Designing a nanobody against a Siphonobacter cytochrome c

The nanobody covered a largely nonpolar surface of cytochrome c from an unclassified Siphonobacter, where a short helical stretch met two loops bearing valine, proline and methionine.

Target sequence: MNIRFILVIGLFSSLPAAAQSKPPADVEKILQKYACLTCHQIDTRVVGPAYKEVARKKYKPEQIVALIHKPDPSHWPSYPPMSPMPQVPKEEALKVARWINSLTVSKK

Starting nanobody: QVKLEESGGGSVQTGGSLRLTCAASGRTSSLLYMGWFRQAPGKEREFVSGIVLALGRTGYADSVKGRFTISRDNAKNTVDLQMNSLKPEDTAIYYCAAIARGGDDSSGDGYDYWGQGTQVTVSS

Predicted starting complex, target first:
Amino acid sequence: MNIRFILVIGLFSSLPAAAQSKPPADVEKILQKYACLTCHQIDTRVVGPAYKEVARKKYKPEQIVALIHKPDPSHWPSYPPMSPMPQVPKEEALKVARWINSLTVSKK
Amino acid sequence: QVKLEESGGGSVQTGGSLRLTCAASGRTSSLLYMGWFRQAPGKEREFVSGIVLALGRTGYADSVKGRFTISRDNAKNTVDLQMNSLKPEDTAIYYCAAIARGGDDSSGDGYDYWGQGTQVTVSS
């Protein structure tokens, strides 16, 4: 009795690019906790630059953390100066920074 | 949709004080940020100070830090600039400006509304 091994190669749908206009829940809580969205949105200018525009600057995550703590207005001369936010802990600021940088993943 | 009116300008000796007020009227519930710019003759308009209306977070140009104080009264839709220790280089037309949610940035400079300006003159 011959046993036929049927190898079923599942077709894996390509996952959609992780394009995200909506932050993960933990990042969203951080953005709300420090009222970041009062001045920033993902796609459009409000008071400060859109987060996609920040991502296009190609900052390292540690640079974004430093700029959250001590902003440099010369990076964004067409915008009001952001107030320093040293109260944001490094770990929470890093989560935000990594998420901001993910907004340009498709561009690598 | 929003109108900004400055008041409180005038002439003062070096070392004096003035208090500017910007009153917003119209669709003021959409306002997010209000601030002050100034323009001396022959110079470009420069940022002086601003305040995030919901949070009360303030910003100042380095040239005015410690001398000028911005404050808000959200119930009256006003923003004040207290200017102390005035110097001749503070002489300028002072403009109120505002950023609104859903505003019309017709000027292209990121501020949706501008006042007419008020003259501040500081004499030696």
């Amino acid at each position: 009795m011959n046993i036929r091994f049927i190898l079923v190669i599942g077709l894996f749908s390509s996952l959609p690019a992780a394009a995200q206009s909506k932050p993960p829940a933990d990042v969203e809580k951080i953005l709300q906790k420090y009222a970041c969205l009062t001045c920033h949105q993902i796609d459009t200018r409000v008071v400060g630059p859109a987060y996609k525009e920040v991502a296009r600057k190609k900052y390292k995550p540690e640079q974004i953390v430093a700029l959250i703590h001590k902003p440099d207005p010369s990076h964004w001369p067409s915008y009001p100066p952001m107030s320093p936010m040293p109260q944001v802990p490094k770990e929470e600021a890093l989560k935000v920074a990594r998420w901001i940088n993910s907004l340009t993943v498709s561009k690598k | 949709q929003v109108k900004l009116e400055e008041s409180g300008g005038g002439s003062v000796q070096t070392g004096g004080s003035l208090r500017l007020t910007c009153a917003a009227s119209g669709r003021t519930s959409s306002l997010l940020y209000m601030g002050w710019f100034r323009q001396a003759p022959g110079k470009e308009r420069e940022f002086v100070s601003g305040i995030v209306l919901a949070l009360g977070r303030t910003g100042y140009a380095d040239s005015v830090k410690g001398r000028f104080t911005i404050s808000r009264d959200n119930a009256k839709n006003t923003v004040d600039l207290q200017m102390n220790s005035l110097k001749p280089e503070d002489t300028a037309i002072y403009y109120c400006a505002a950023i609104a949610r859903g505003g019309d940035d017709s000027s292209g400079d990121g501020y949706d509304y501008w006042g007419q300006g008020t003259q501040v003159t500081v004499s030696s």

Numbering runs sequentially along each chain, not by an antibody scheme. At the start, the binder's CDR2 lay across target Tyr34, Ala35, Thr38 and Cys39 and reached Ser83 and Met85, while CDR1 and CDR3 met target Val47 and Pro80. All structures and effects on binding described here were computed, not measured. Each variant was built from and compared with the baseline, the best design so far, and its changes were kept only where stated.

1. The first variant combined L32I, R57Y and R101L. Binder Leu32 had grazed target Val46 and Val47, binder Arg57 had hydrogen-bonded to the target's Tyr34 backbone and rested on Met85, and binder Arg101 had no regular partner. The model judged binding far less likely and could not place the nanobody reliably, leaving the cause open.

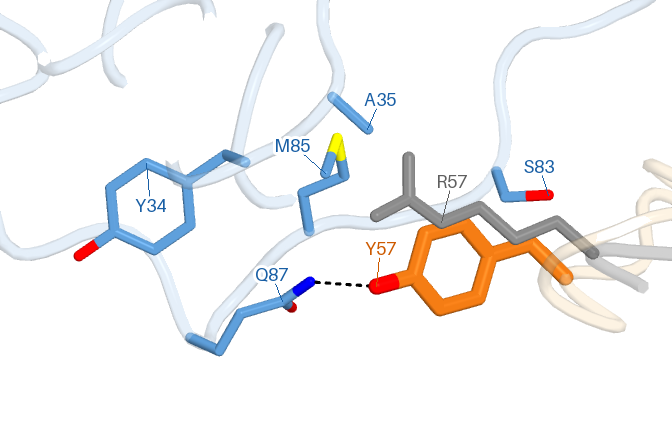
R57Y is shown with the old side chain gray, the new one orange, and target residues, including Tyr34 and Met85, blue. These views use one predicted model apiece and draw its polar contacts as dashes; the text goes by what most predictions agree on, which may be fewer bonds.

2. L32I was next paired with G110S and Y111F in CDR3, where Gly110 had skimmed target Arg45 and Tyr111 had covered target Pro80. By the model, this variant was more likely to bind, and it became the baseline. Ile32 settled against target Val46 and Val47, Ser110 met target Arg45 and hydrogen-bonded to the Ser78 backbone, and Phe111 stayed on target Pro80. A closer fit to both loops probably helped.

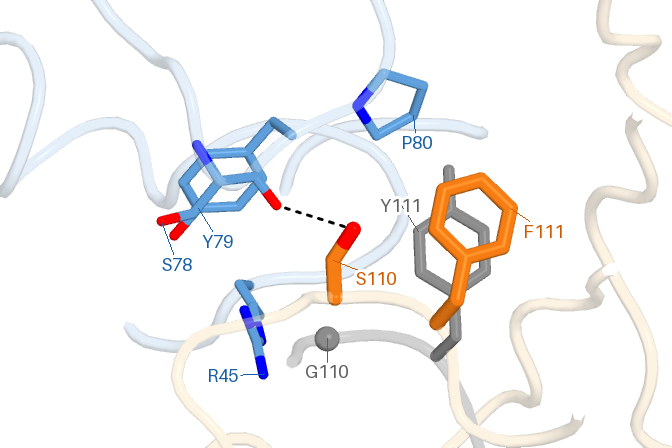
G110S and Y111F are shown with target Arg45, Ser78 and Pro80.

3. R57K, D109S and F111M altered the arginine spanning target Tyr34, Ser83 and Met85, an unengaged CDR3 aspartate, and the ring on target Pro80. Binding was predicted to be less likely. Met111 still reached target Pro80 and Ser109 brushed target Arg45 and Ser78, but Lys57 held nothing steadily, and binder Leu55 left target Ala35. Lysine, shorter and lacking arginine's flat guanidinium group, may have bridged this site poorly.

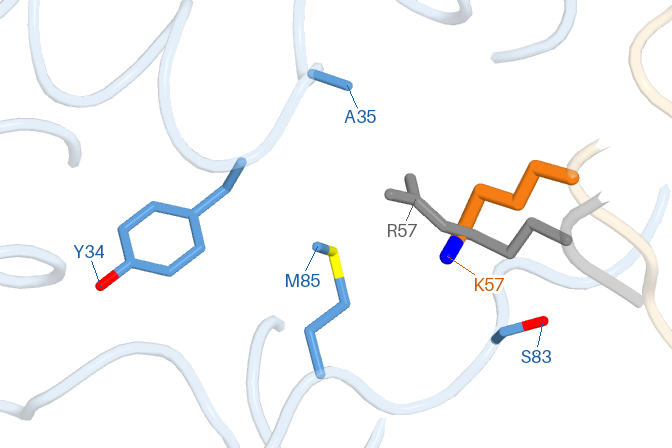
R57K appears beside target Tyr34, Ser83 and Met85.

4. R57K returned with T58S and S110A. Binder Thr58 had bonded through its backbone to target Ser83, and binder Ser110 had engaged target Arg45 and Ser78. The model rated this variant less likely to bind. Ser58 preserved its bond, while Ala110 made backbone hydrogen bonds to target Arg45 and Ser78 and touched Tyr79. Lys57 again missed target Tyr34, making it the likeliest liability.

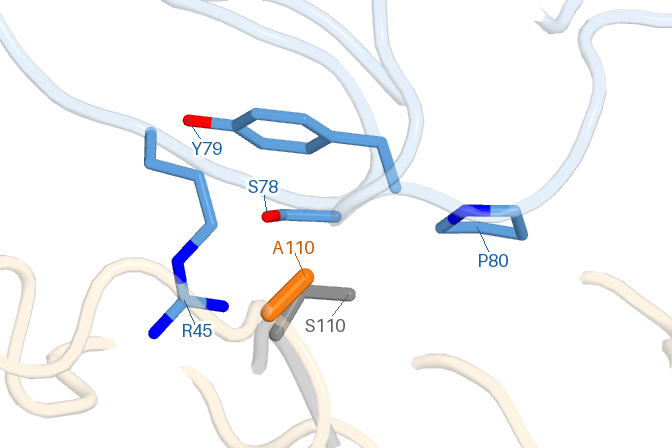
S110A is drawn with target Arg45, Ser78 and Tyr79.

5. V52I, R57Y and S110G changed the CDR2 valine on target Cys39, the arginine bonded to target Tyr34, and the serine bonded to target Ser78. The computed likelihood of binding fell. Ile52 kept target Cys39 and Tyr57 lay on target Met85, but those hydrogen bonds vanished and binder Ile99 left target Pro80. Losing polar contacts without replacement may explain the decline.

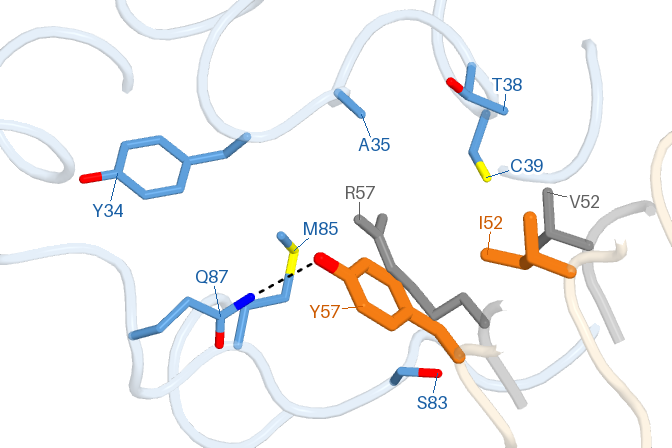
R57Y and V52I appear with target Tyr34, Cys39 and Met85.

6. L55S, D105T and D109V replaced the CDR2 leucine against target Ala35 and Thr38, the CDR3 aspartate salt-bridged to target Arg45, and the binder's free Asp109. Binding became far less likely in the model, with no dependable arrangement of the complex. Small, polar serine may have covered the helix poorly, although the salt bridge was removed too.

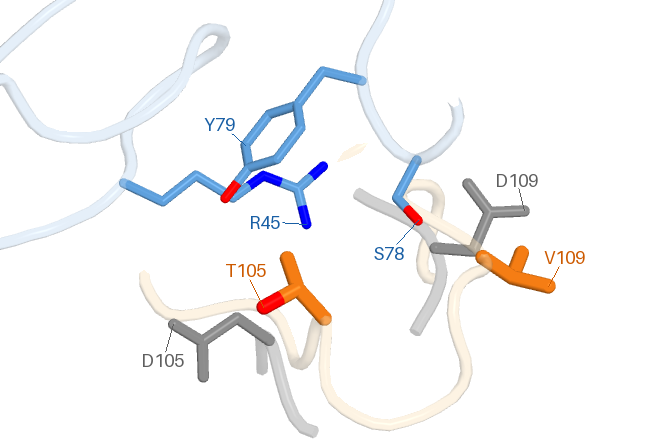
D105T and D109V are shown with target Arg45, Ser78 and Tyr79.

7. Y33L and R57M came with S106P and G108N. Tyr33 in CDR1 had covered target Val47 and Pro80, and Arg57 had held target Tyr34; in CDR3, Ser106 was free and Gly108 grazed target Ser78. The model found binding far less likely and gave no trustworthy placement. Losing both the aromatic ring and arginine's hydrogen bonding was a plausible cause.

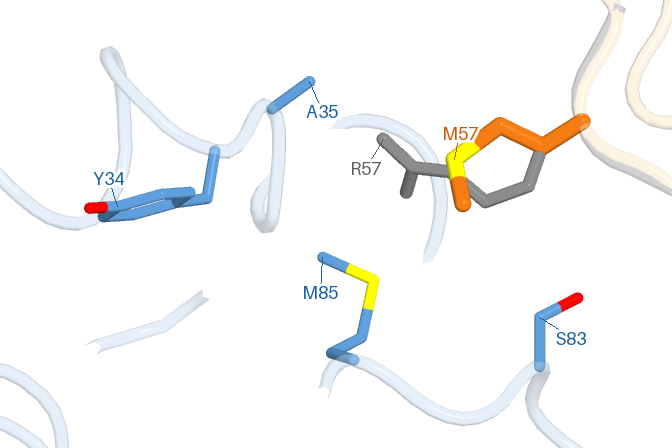
R57M is overlaid on the baseline pose near target Tyr34 and Met85.

8. I99D, D105E and G108T all fell in CDR3, at residues touching target Val47 and Pro80, Arg45, and, faintly, Ser78, respectively. This variant was predicted to be far less likely to bind, and its position was uncertain. Burying aspartate's charge against valine and proline would probably be costly.

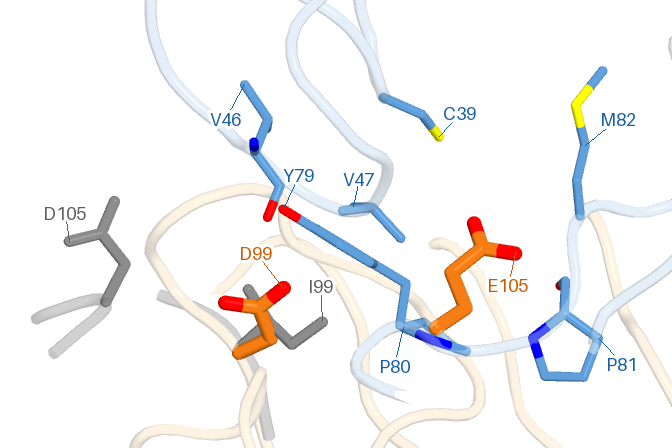
I99D and D105E are overlaid on the baseline pose with target Val47 and Pro80.

9. Y33N, I99Y and S110D changed both binder residues sharing target Val47 and Pro80, plus the serine beside target Arg45. Modelled binding was far less likely, and no convincing complex emerged. Asparagine offered little nonpolar surface, and tyrosine may have been too bulky for isoleucine's place.

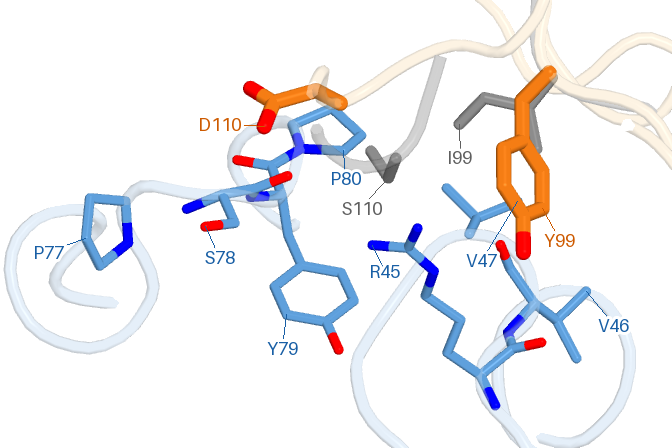
S110D and I99Y appear on the baseline pose with target Arg45, Val47 and Pro80.

10. I32W, V52L, T58I and S110G spanned all three binder loops, at residues contacting target Val46 and Val47, Cys39, Ser83, and Arg45 and Ser78, respectively. The model rated binding far less likely and left the orientation unresolved. Tryptophan may have crowded the target's valines, but no change was isolated.

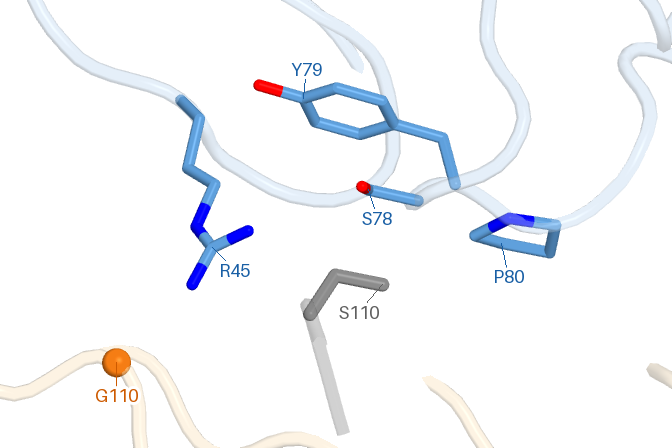
S110G is laid onto the baseline pose beside target Arg45 and Ser78.

11. I32D, Y33L, D105Y and G108Y replaced the CDR1 pair on target Val47, the salt bridge partner of target Arg45, and the glycine near target Ser78. Again the prediction made binding far less likely, without a reliable structure. Adding charge and removing a ring in CDR1 probably suited the nonpolar patch poorly.

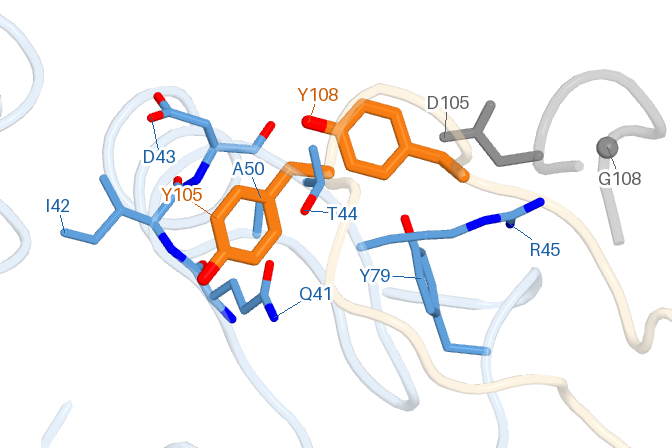
G108Y and D105Y appear on the baseline pose with target Gln41, Arg45 and Tyr79.

12. Y33N, D105S, S110D and F111M altered the binder's rings on target Pro80 and its polar contacts with target Arg45. By the model, the variant was far less likely to bind and could not be positioned with confidence. Aromatic faces stack well on proline, so losing both may have mattered.

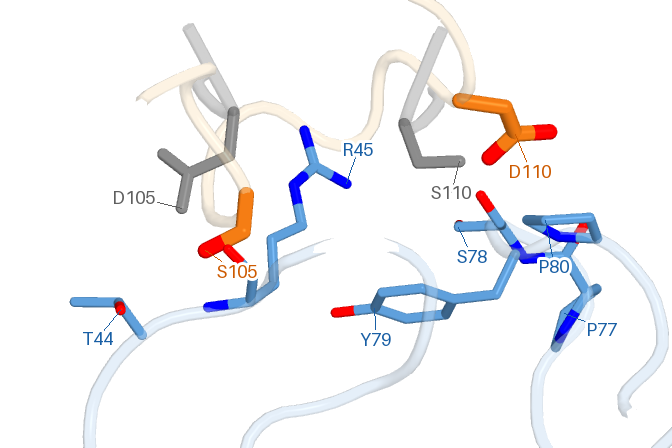
S110D and D105S are overlaid on the baseline pose near target Arg45 and Ser78.

13. R57Y, D105Q, D109Q and S110G replaced the arginine on target Tyr34, the aspartate paired with target Arg45, the free Asp109 of CDR3, and the serine bonded to target Ser78. The model judged binding more likely, and all four changes entered the baseline. Tyr57 lay against target Ser83 and Met85 and hydrogen-bonded to Gln87. Gln105 bonded to the backbone of target Arg45, a residue that binder Gln109 and Gly110 only brushed. The new bonds may have outweighed the contacts that binder Ile32, Thr58 and Ile99 lost with target Val46, Ser83 and Pro80. Since R57Y and S110G also occurred in variant 5, their context evidently mattered.

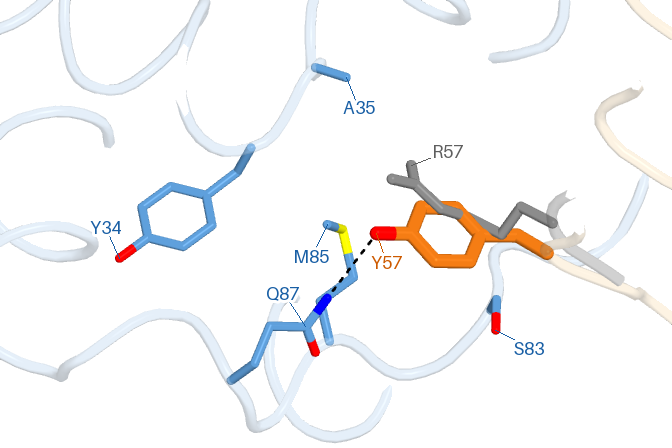
R57Y is shown with target Ser83, Met85 and Gln87.

14. Y33W, Y57R and G59S changed the ring on target Val47 and Pro80, the tyrosine bonded to target Gln87, and a CDR2 glycine grazing target Pro81. This variant was computed to be more likely to bind and became the baseline. Trp33 covered the same patch, Arg57 regained target Tyr34, and Ser59 hydrogen-bonded to the target's Pro81 backbone. Binder Thr58 and Ile99 recovered their lost contacts, and Gln105 bonded to the side chain of target Arg45. The broader ring and added hydroxyl could both have contributed.

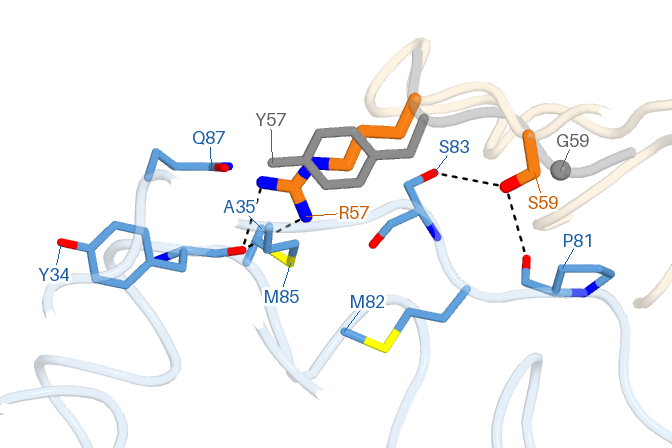
Y57R and G59S are drawn with target Tyr34, Pro81 and Met85.

15. R57F, T58I and S106P replaced the binder residues bonded to target Tyr34 and Ser83, along with a free CDR3 serine. Binding was less likely, according to the model. Ile58 retained the backbone bond, Pro106 remained unengaged, and binder Ser59 gained packing against target Pro81. Phe57 touched target Met85 but its ring could not donate a hydrogen bond, a possible reason for the decline.

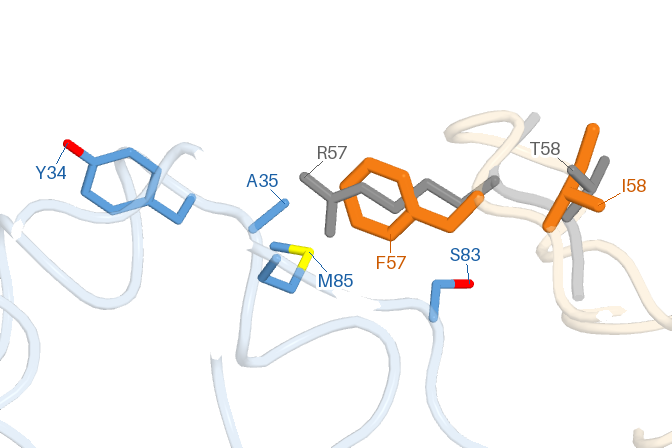
R57F and T58I appear beside target Tyr34, Ser83 and Met85.

16. L55K, Q105L and F111I altered the binder's contacts with target Ala35 and Thr38, Arg45, and Pro80, respectively. The model made this variant far less likely to bind and settled on no credible placement. A charge against the helix, a lost amide and a missing ring could each have hurt.

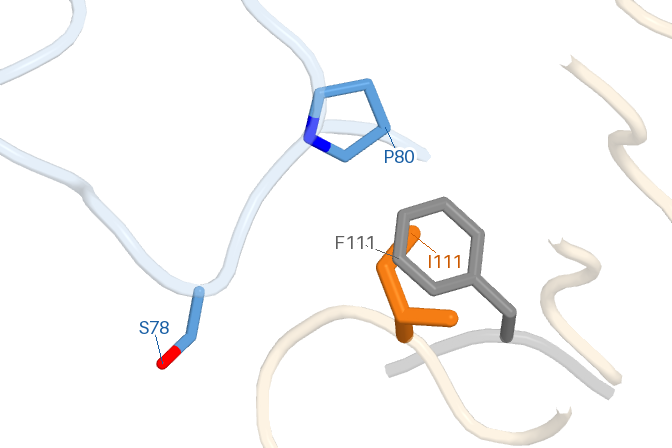
F111I is shown with target Ser78 and Pro80.

17. T58E, S59G and G110D changed residues hydrogen-bonded to target Ser83, Pro81 and Arg45, respectively. Predicted binding became far less likely. Glu58 kept its backbone bond, but Gly59 merely grazed target Ser83, and Asp110 only brushed target Arg45 despite their opposite charges. The lost hydrogen bonds probably contributed.

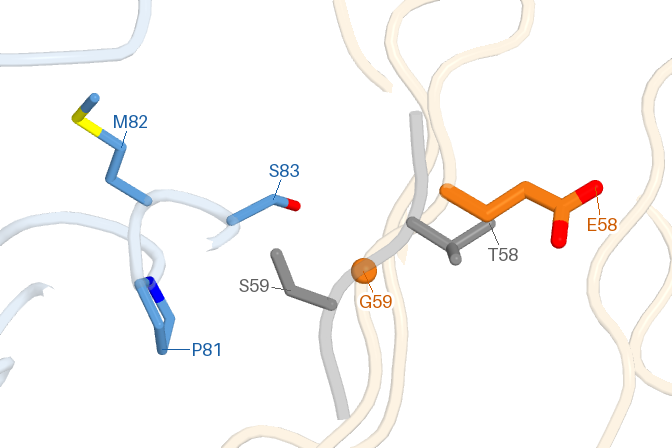
S59G and T58E are drawn with target Pro81, Met82 and Ser83.

18. W33Y, T58K, S59G and Q105T replaced the tryptophan on target Val47 and Pro80 and the partners of target Ser83, Pro81 and Arg45. The result was far less likely to bind, by the model. Binder Tyr33 and Lys58 preserved their positions' contacts, but Gly59 and Thr105 disengaged. Target Pro80 lost binder Ile99 and gained framework Phe47. Missing polar anchors were again a plausible cause.

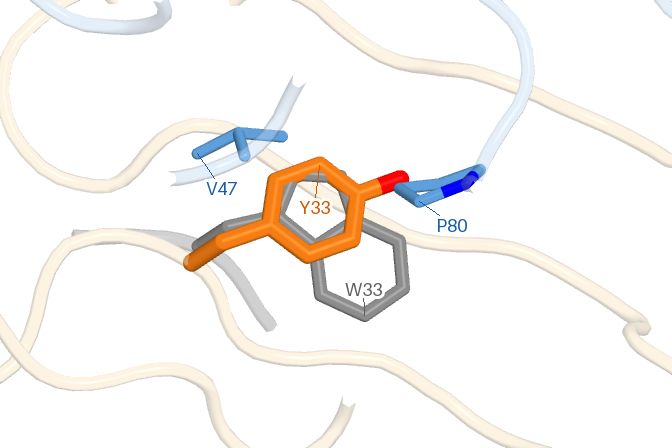
W33Y appears with target Val47 and Pro80.

19. S59G, R101L, D104T and Q105D changed the serine bonded to target Pro81, an arginine skimming target Gln41, a free CDR3 aspartate, and the glutamine on target Arg45. The model rated binding far less likely and produced no reliable complex. Every variant carrying S59G fared badly, which suggested a role for the hydroxyl, though it was never removed alone.

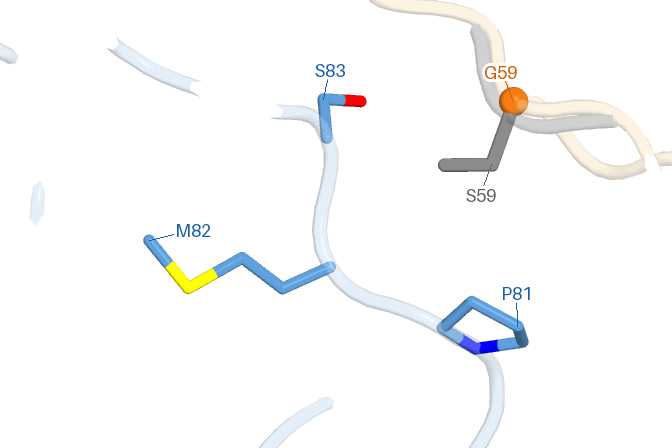
S59G is overlaid on the baseline pose near target Pro81 and Ser83.

The best design was variant 14, which differed from the start by L32I, Y33W, G59S, D105Q, D109Q and Y111F. It was predicted to be far more likely to bind than the starting nanobody, with moderate confidence in the modelled interface.

Final nanobody: QVKLEESGGGSVQTGGSLRLTCAASGRTSSLIWMGWFRQAPGKEREFVSGIVLALGRTSYADSVKGRFTISRDNAKNTVDLQMNSLKPEDTAIYYCAAIARGGDQSSGQGFDYWGQGTQVTVSS

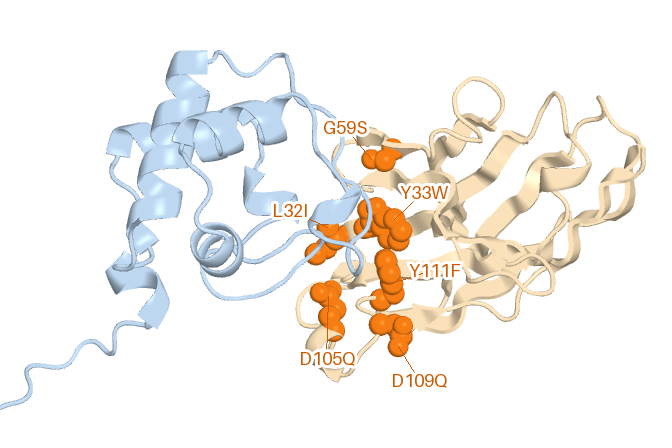
The final complex shows the target in pale blue, the binder in pale orange, and side chains differing from the start as orange spheres.

The predictions favored a nonpolar core over target Val47 and Pro80, built from aromatic side chains at binder positions 33 and 111 and isoleucines at 32 and 99. Framework Phe47 covered target Pro81, while the binder's aliphatic Val52 and Leu55 covered the helix.

Around that core, they favored hydrogen bonds: binder Arg57 and Ser59 to the target backbone at Tyr34 and Pro81, binder Gln105 and the Gly110 backbone to target Arg45, and the binder's Thr58 backbone to target Ser83. Because changes always came in groups, individual preferences remained inferences. On the binder, the predictions argued against charged or small polar residues at 32, 33, 55 and 99, lysine or purely nonpolar side chains at 57, aspartate at 110, and giving up the serine at 59.